This is an antibody Fv, heavy chain then light chain, set against an acyl carrier protein from an unclassified member of the Acidobacteriota.

Target, acyl carrier protein: MSLEEKVIEAVAKVAKRKTGEVRLESSFDDLGMDSLDRVCLLFELEQAFDISIPETEAQGIQTVQDIITRLGPHLAPQGGAGRSS
Starting antibody: VH: DVQLQESGPSLVKPSQTLSLTCSVTGDSITSDLWSWIRKFPGNRLEYMGYVLSSDSTDYNPSLKSRISITRDTSKNQYYLDLNSVTTEDTATYYCANLIEDYWGQGTLVTVSA VL: DIVLTQSPATLSVTPGNSVSLSCRASQSVSYLLHWYQQKSHESPRLLIKAASERLSGIPSRFSGSGSGTDFTLSINSVETEDFGMYFCQQSYQLPLTFGGGTKLEIK

Predicted complex (target, then binder):
Amino acid sequence: MSLEEKVIEAVAKVAKRKTGEVRLESSFDDLGMDSLDRVCLLFELEQAFDISIPETEAQGIQTVQDIITRLGPHLAPQGGAGRSS
Amino acid sequence: DVQLQESGPSLVKPSQTLSLTCSVTGDSITSDLWSWIRKFPGNRLEYMGYVLSSDSTDYNPSLKSRISITRDTSKNQYYLDLNSVTTEDTATYYCANLIEDYWGQGTLVTVSA
Amino acid sequence: DIVLTQSPATLSVTPGNSVSLSCRASQSVSYLLHWYQQKSHESPRLLIKAASERLSGIPSRFSGSGSGTDFTLSINSVETEDFGMYFCQQSYQLPLTFGGGTKLEIK
Repeated sequence: MSLEEKVIEAVAKVAKRKTGEVRLESSFDDLGMDSLDRVCLLFELEQAFDISIPETEAQGIQTVQDIITRLGPHLAPQGGAGRSS
Repeated sequence: DVQLQESGPSLVKPSQTLSLTCSVTGDSITSDLWSWIRKFPGNRLEYMGYVLSSDSTDYNPSLKSRISITRDTSKNQYYLDLNSVTTEDTATYYCANLIEDYWGQGTLVTVSA
Repeated sequence: DIVLTQSPATLSVTPGNSVSLSCRASQSVSYLLHWYQQKSHESPRLLIKAASERLSGIPSRFSGSGSGTDFTLSINSVETEDFGMYFCQQSYQLPLTFGGGTKLEIK
């Protein structure tokens, strides 16, 4: 499962939406996610990727694409091809 | 059936620490976010804070220097400690899961000399 | 902190009549404004979430509307079981905040 697919699944789970309703451009406001849902999303991502994400890195994230852009370096596997982006 | 039950003293003296327990049955506190809310005389509600299953917390800034929320997953309980109480901390205290809308029955704590 | 101001503080109504309760936020909370009912000797109960989404099991006489800073809870044909306190609550940002409440009482 790709990084993007894993992130979309986590967002859909927390927002209580079908995965098909979640796009990279979806905003958390449009998905009906409040401040508590965003806290739960961060925790869900940490569990899904077996990592710890500093709260400062999570600030300002408003869309699914923002997760990929801001948190992608923390979420991507460290080995293998080694390419970023 | 998810049930939350507050327990602890009903009377605390000024300057002491108010300590309450929330016992949860029918769901595990290893998931979700678990909160404390209080209602003052005169019906004002105040969010106090939460603890996550990762032990990460958030506290209302009005209480941040005095409050601690912790959990014990082996007992399926989470806790409130409020230090240095005054008579202004007299309130009914609720434990709650605000995501699922689960609430305890509430426990009145009076702070009085 | 986002301040929620509820009006009126007390609303006296004869059963069968309809009422509207107001909640005004000090800044936009989008539609992330929720309504709770609390009857005497009970815990709060969520009625309406996200301004207008009535929860399962909540009578259809309850409805919510509004967005941004101005929100309304409407109760059509108030019944005797509806008397009690009503609170709005925003979850747009931490800390979560509640309105001061409206007491709905029998006229």

Where does the antibody sit? On the target's D34-S35-L36 stretch and the helix that follows, through V39, C40 and F43, with the nearby loops at its edges. S35 lies in the conserved motif where acyl carrier proteins carry their phosphopantetheine arm. Heavy-chain L33, Y50, L52, L98 and I99 meet the greasy surface around target L36 and V39, heavy-chain S54 touches target F43, and heavy-chain E100 forms a salt bridge with target K16. Light-chain Y31, L32, S91 and L96 cover target D29 to L36. Numbering runs sequentially along each chain, not by an antibody scheme.

How is any of this known? Every structure and every outcome here is a computed prediction; no assay has tested binding. The first reference is the starting antibody, and a mutant replaces it only where the text says so.

Is light-chain Y92Q expected to be affinity-enhancing or affinity-reducing?

Expected to be neither; the mutant ranks level with the reference, which stays. Residue 92 is in CDR-L3, at the rim. Tyrosine only grazes target S35, and so does glutamine. With so little contact at stake, the swap probably has little to change.

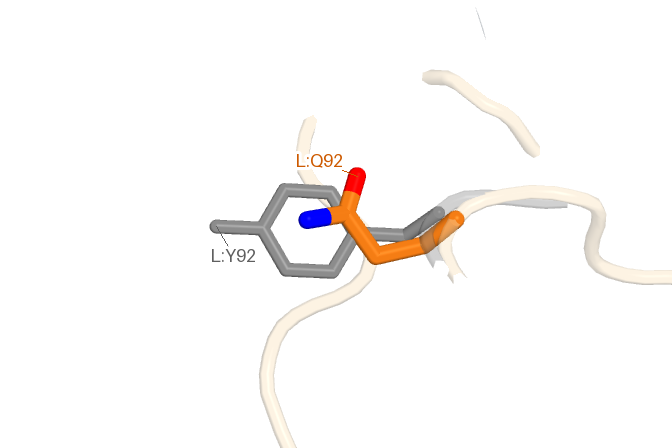
Light-chain Y92Q, with the old side chain in gray and the new one in orange; no target residue is close enough to be drawn. Only one of the repeated predictions is pictured each time, with dashes for its possible hydrogen bonds; the text counts only contacts that most of the models share.

How would you characterise the impact of heavy-chain D55R on the bound state?

The bound state is predicted to be strongly stabilised, and this mutant becomes the reference. In CDR-H2, D55 has no lasting contact with the target; R55 lightly touches target S52, while neighbouring heavy-chain S54 loses target F43. Those contacts are too slim to explain a large gain. Charge may: the mutation removes an acid near the target's acidic E46 and puts a base there.

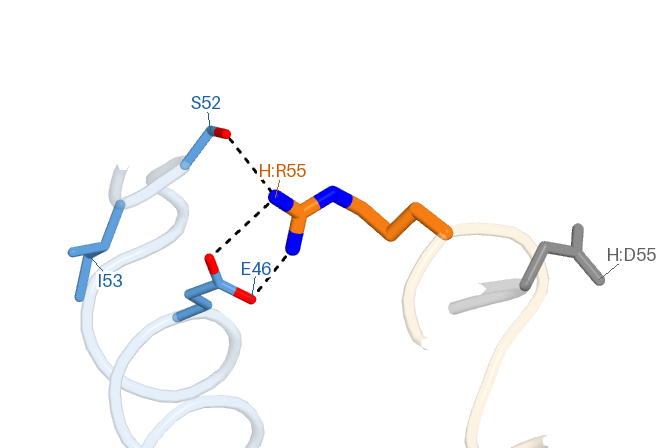
Heavy-chain D55R, with target E46, S52 and I53.

In a hypothetical where the reference acquires heavy-chain R55Y and light-chain Y92Q, which direction would binding move?

Probably nowhere; it is predicted to stay flat, and the reference is kept. Heavy-chain Y55 trades the light touch on target S52 for packing against F43 and a hydrogen bond to Q47, both on the target. Light-chain Q92 again just grazes target S35. Tyrosine is neutral, so it too avoids placing an acid near target E46, which may be why it holds up.

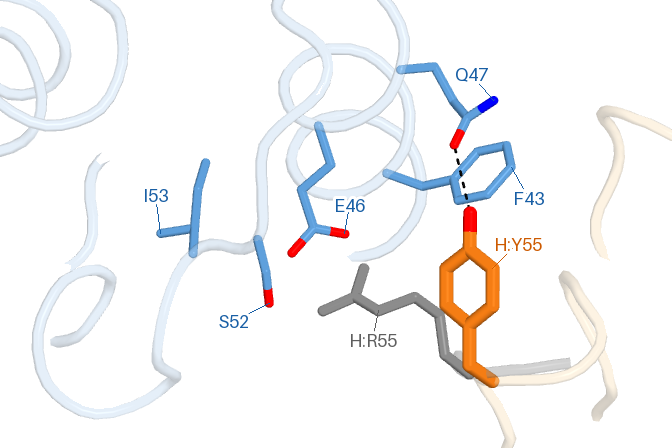
Heavy-chain R55Y, with target F43, E46, Q47, S52 and I53.

Does the mutant with heavy-chain R55D and light-chain S91T enhance binding of the antibody to the target?

No, it is predicted to reduce binding, by a wide margin, and the reference stands. Light-chain T91, in CDR-L3, keeps everything S91 has: the hydrogen bond and packing at target D34, and the backbone hydrogen bonds to S35. Heavy-chain D55 again lacks a lasting contact, and heavy-chain L33 loses target C40. The returning acid near target E46 is the likelier culprit, though the pair was not separated.

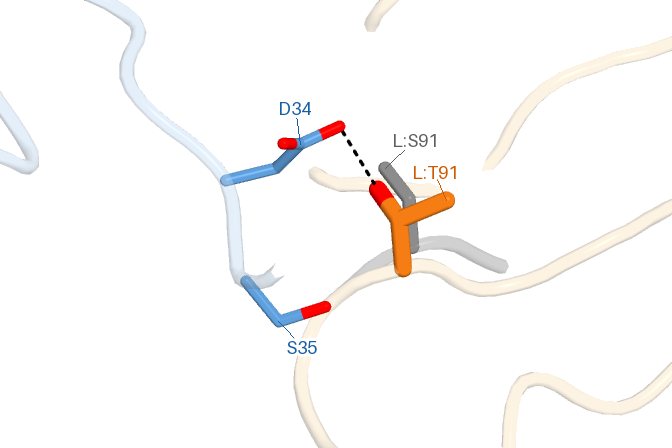
Light-chain S91T, with target D34 and S35.

What's the likely effect of heavy-chain S53T and L98F?

Likely no real change, so the reference remains. In CDR-H2, T53 rests on target F43 just as S53 does. In CDR-H3, the larger aromatic F98 sits more fully on target L36 than L98, and heavy-chain I99 picks up target C40. The added contact brings no predicted benefit, and the contacts don't say why.

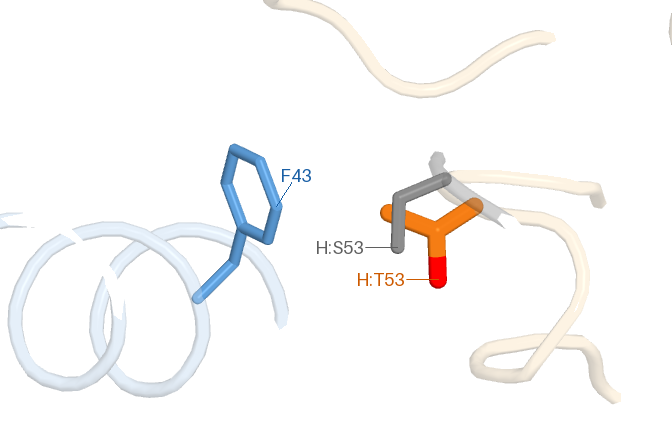
Heavy-chain S53T, with target F43.

Is heavy-chain L52Q expected to be affinity-enhancing or affinity-reducing?

Expected to be strongly reducing; the reference is unchanged. L52, in CDR-H2, nestles against target V39 and F43. With glutamine, the model finds no placement it can trust. A polar side chain probably suits this greasy patch poorly.

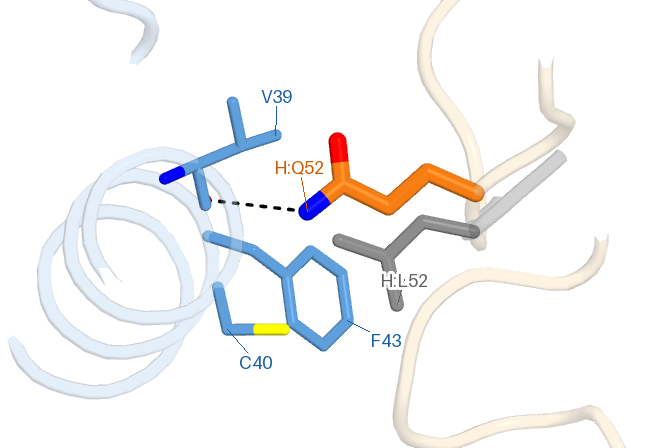
Heavy-chain L52Q, with target V39, C40 and F43.

How would you characterise the impact of heavy-chain Y50L on the bound state?

The bound state is predicted to be badly destabilised, and the reference is retained. Y50, at the start of CDR-H2, lies against target V39. L50 manages only faint contact with target L36 and V39. Leucine is still hydrophobic, so the loss probably comes from giving up the larger aromatic ring.

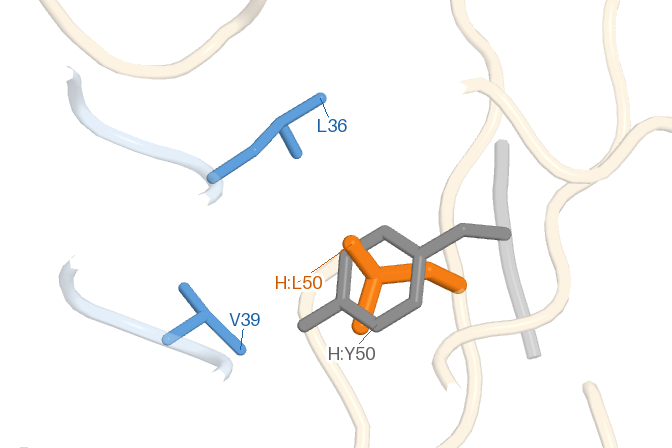
Heavy-chain Y50L, with target L36 and V39.

In a hypothetical where the reference acquires heavy-chain Y50L and light-chain L96F, which direction would binding move?

Downward, most likely, and far; the reference stays. Neither new side chain has a dependable modelled position, whereas heavy-chain Y50 meets target V39 and light-chain L96, in CDR-L3, meets target L36. Y50L alone is already predicted to be very costly, so this pair says little about whether phenylalanine is tolerable at light-chain 96.

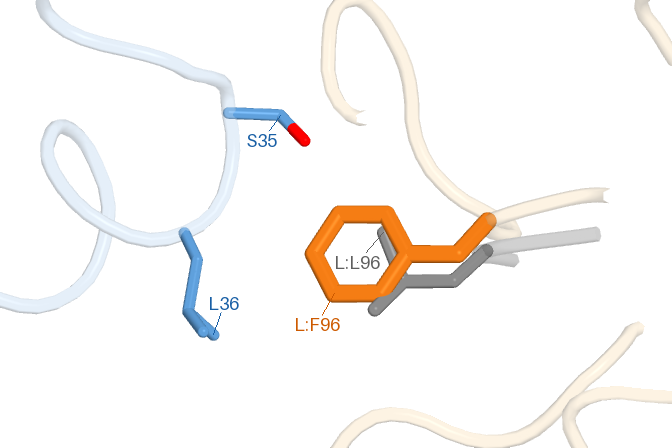
Light-chain L96F, with target S35 and L36.

Does the mutant with heavy-chain S56I and I99Q enhance binding of the antibody to the target?

Yes, it is predicted to enhance binding, and it becomes the new reference. In CDR-H2, S56 scarcely meets target V39, while the larger, greasy I56 reaches target L42 and F43. In CDR-H3, Q99 keeps I99's packing against target L36 and adds a hydrogen bond to D37. Either change could plausibly help; nothing here separates them.

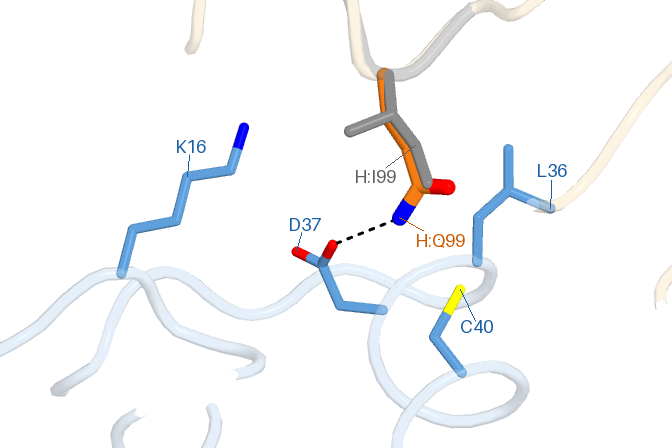
Heavy-chain I99Q, with target K16, L36, D37 and C40.

What's the likely effect of heavy-chain L33K and light-chain Y92L?

Likely a severe loss in binding, so the reference is kept. Heavy-chain L33, in CDR-H1, packs against target L36, V39 and C40; neither K33 nor light-chain L92 gets a reliable placement. A charged lysine in that hydrophobic spot is the probable problem, but Y92L was not tested apart from it.

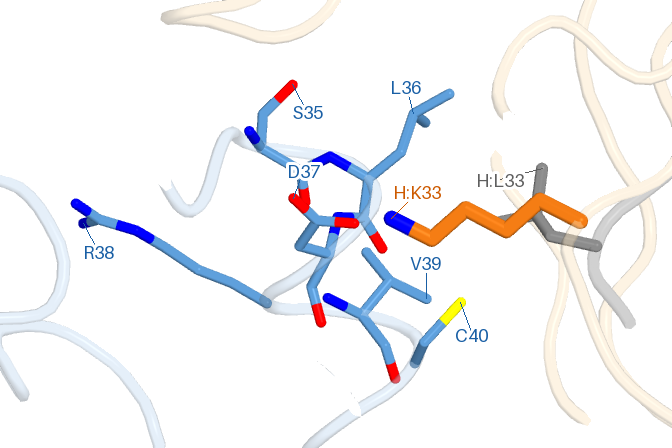
Heavy-chain L33K, laid onto the earlier design's pose, with target S35, L36, D37, R38, V39 and C40.

Is the combination of heavy-chain L33V and R55D expected to be affinity-enhancing or affinity-reducing?

Expected to be strongly reducing; the reference holds. The smaller V33 keeps target L36 and C40 but loses V39. At position 55, the reference's arginine forms a salt bridge with target E46 and a hydrogen bond to the backbone of I53; aspartate has no lasting contact. Losing that charge pairing likely matters, and how much V33 adds is unknown.

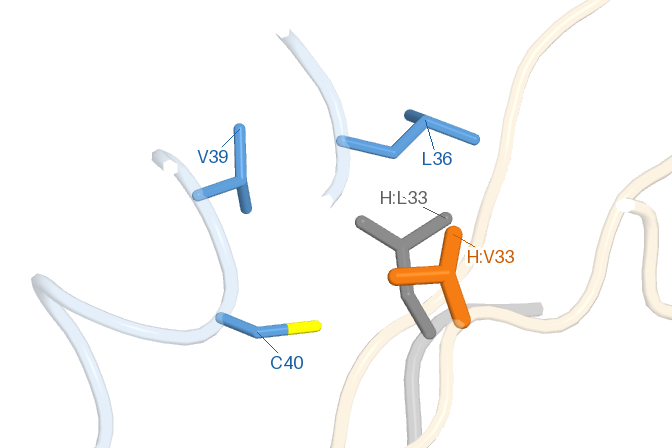
Heavy-chain L33V, with target L36, V39 and C40.

How would you characterise the impact of heavy-chain L52P on the bound state?

The bound state is predicted to be destabilised, and the reference does not change. P52 still meets target F43 but no longer V39, and heavy-chain Q99 loses its packing on target L36. Proline is hydrophobic but smaller than leucine, so it probably fills this patch less well.

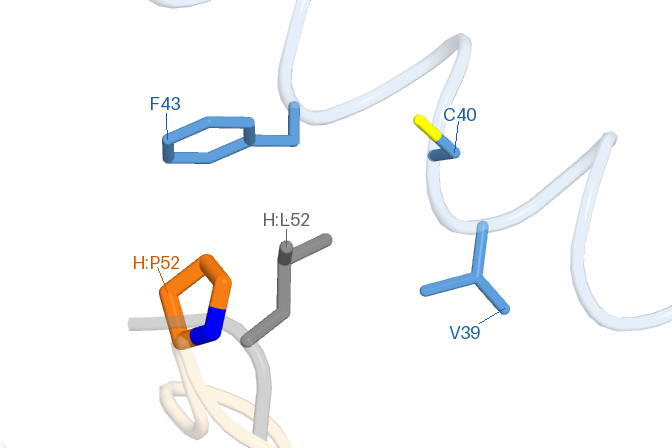
Heavy-chain L52P, with target V39, C40 and F43.

In a hypothetical where the reference acquires heavy-chain L33M and light-chain Q93K, which direction would binding move?

Downward, most likely, and the reference stays in place. Heavy-chain M33 keeps all of L33's contacts with target L36, V39 and C40, and light-chain K93, in CDR-L3, skims target S35 as Q93 does. Heavy-chain I56 loses target L42, while light-chain Y31 gains a hydrogen bond to the backbone of target D29. These contacts don't clearly explain the loss, or say which mutation causes it.

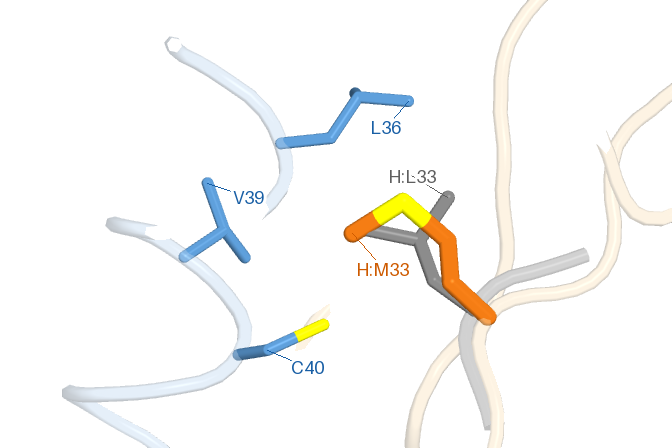
Heavy-chain L33M, with target L36, V39 and C40.

Does the mutant with heavy-chain E100K and light-chain L32Y enhance binding of the antibody to the target?

Yes, it is predicted to enhance binding, and it takes over as the reference. In CDR-H3, K100 gives up E100's salt bridge with target K16 and finds no lasting contact. In CDR-L1, L32 packs only on target D34, whereas Y32 packs on D29, M33 and D34, with hydrogen bonds to D29 and to the backbone of M33. Tyrosine's ring and hydroxyl are the likelier source of the gain, but the mutations were not tested separately.

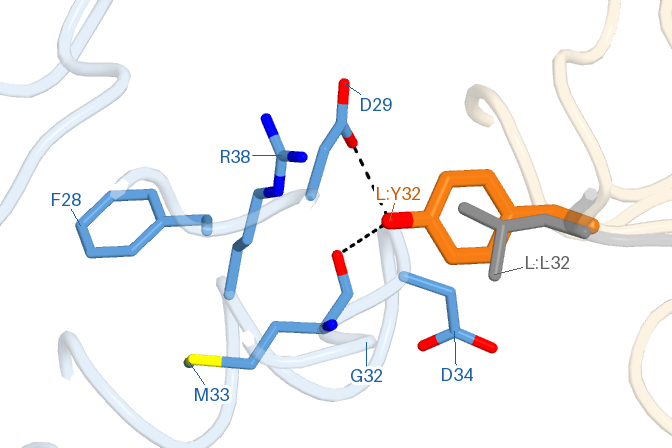
Light-chain L32Y, with target F28, D29, G32, M33, D34 and R38.

What's the likely effect of light-chain S30N and Q93E?

Likely no real change, and the reference is kept. In CDR-L1, N30 brushes target D29, where S30 has no steady contact. In CDR-L3, E93 touches target S35 as lightly as Q93 does. Both positions are probably too peripheral for these swaps to matter much.

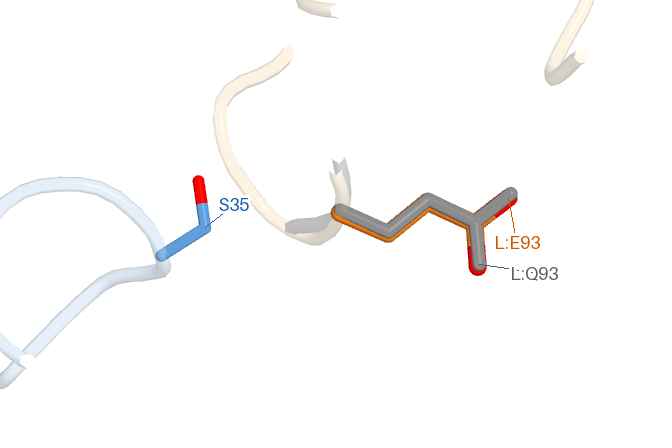
Light-chain Q93E, with target S35.

Is the pair heavy-chain S31G and light-chain S52T expected to be affinity-enhancing or affinity-reducing?

Expected to be neither; the reference remains. In CDR-H1, G31 comes just within reach of target F43, which S31 does not steadily touch. In CDR-L2, neither S52 nor T52 has a lasting contact. Heavy-chain L98 regains target L36, without a predicted benefit. Small changes at spots this quiet probably have little to act on.

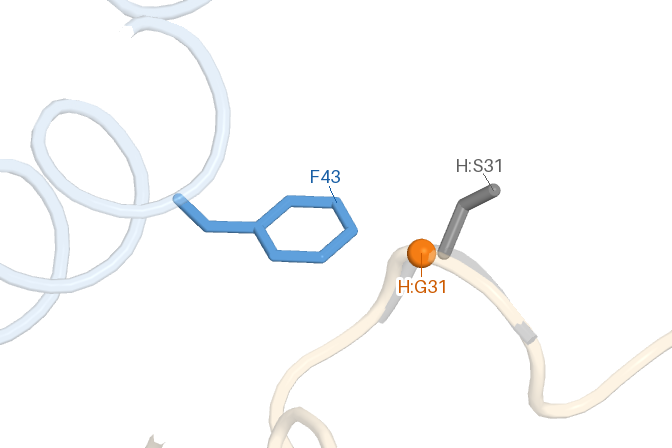
Heavy-chain S31G, with target F43.

How would you characterise the impact of light-chain Y92P on the bound state?

The bound state is predicted to be destabilised, so the reference stands. P92 grazes target S35 much as Y92 does, and light-chain L94 even gains packing there. The contacts do not account for the loss.

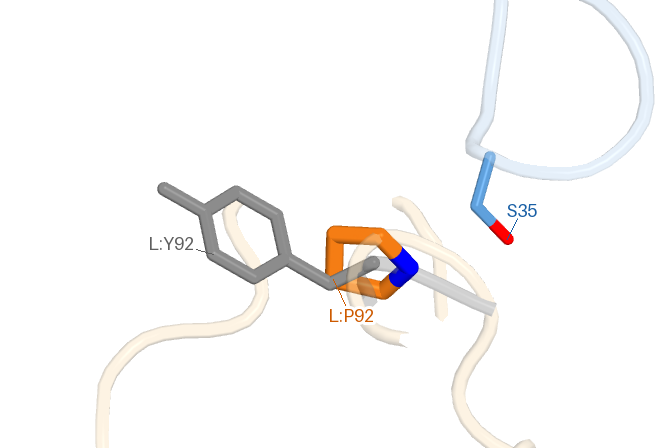
Light-chain Y92P, with target S35.

Which design comes out best overall? The one carrying heavy-chain D55R, S56I, I99Q and E100K with light-chain L32Y. It is predicted to be far better than the starting antibody, with a confidently modelled interface.

Final antibody: VH: DVQLQESGPSLVKPSQTLSLTCSVTGDSITSDLWSWIRKFPGNRLEYMGYVLSSRITDYNPSLKSRISITRDTSKNQYYLDLNSVTTEDTATYYCANLQKDYWGQGTLVTVSA VL: DIVLTQSPATLSVTPGNSVSLSCRASQSVSYYLHWYQQKSHESPRLLIKAASERLSGIPSRFSGSGSGTDFTLSINSVETEDFGMYFCQQSYQLPLTFGGGTKLEIK

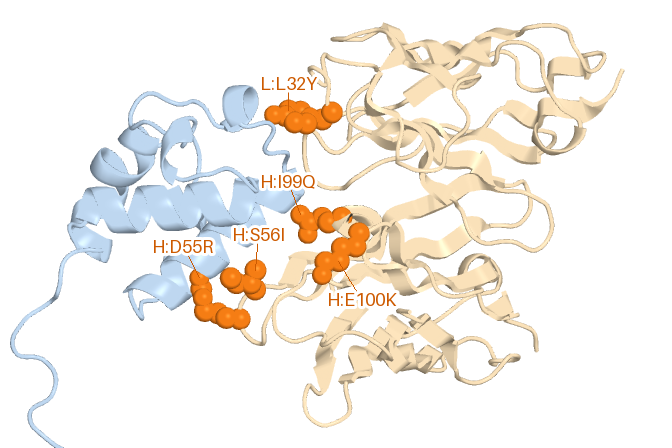
The whole final complex, with the target in pale blue, the antibody in pale orange, and the side chains that differ from the start as orange spheres.

What does this target want from a binder? The predictions favor a greasy heavy-chain centre over target L36, V39, C40 and F43. Heavy-chain position 50 wants tyrosine rather than leucine, and position 52 wants leucine rather than glutamine or proline. Leucine is also the safest choice at 33: lysine, valine and methionine all came out worse, though each arrived with another mutation.

At the edge, near target E46, heavy-chain position 55 should not be acidic. Arginine is favored, and tyrosine looks comparable, though it was tried only alongside light-chain Y92Q. Isoleucine at heavy-chain 56 and glutamine at 99 are favored as a pair, one adding greasy contact and the other a hydrogen bond to target D37.

On the light chain, tyrosine at 32 looks well suited to target D29, M33 and D34, with the caution that it came with heavy-chain E100K. Keep light-chain S91, which bonds to target D34 and S35; threonine preserves those contacts but was never judged alone. Light-chain 92 accepts glutamine but not proline. Above all, avoid polar or charged side chains in the greasy centre and an acid beside target E46.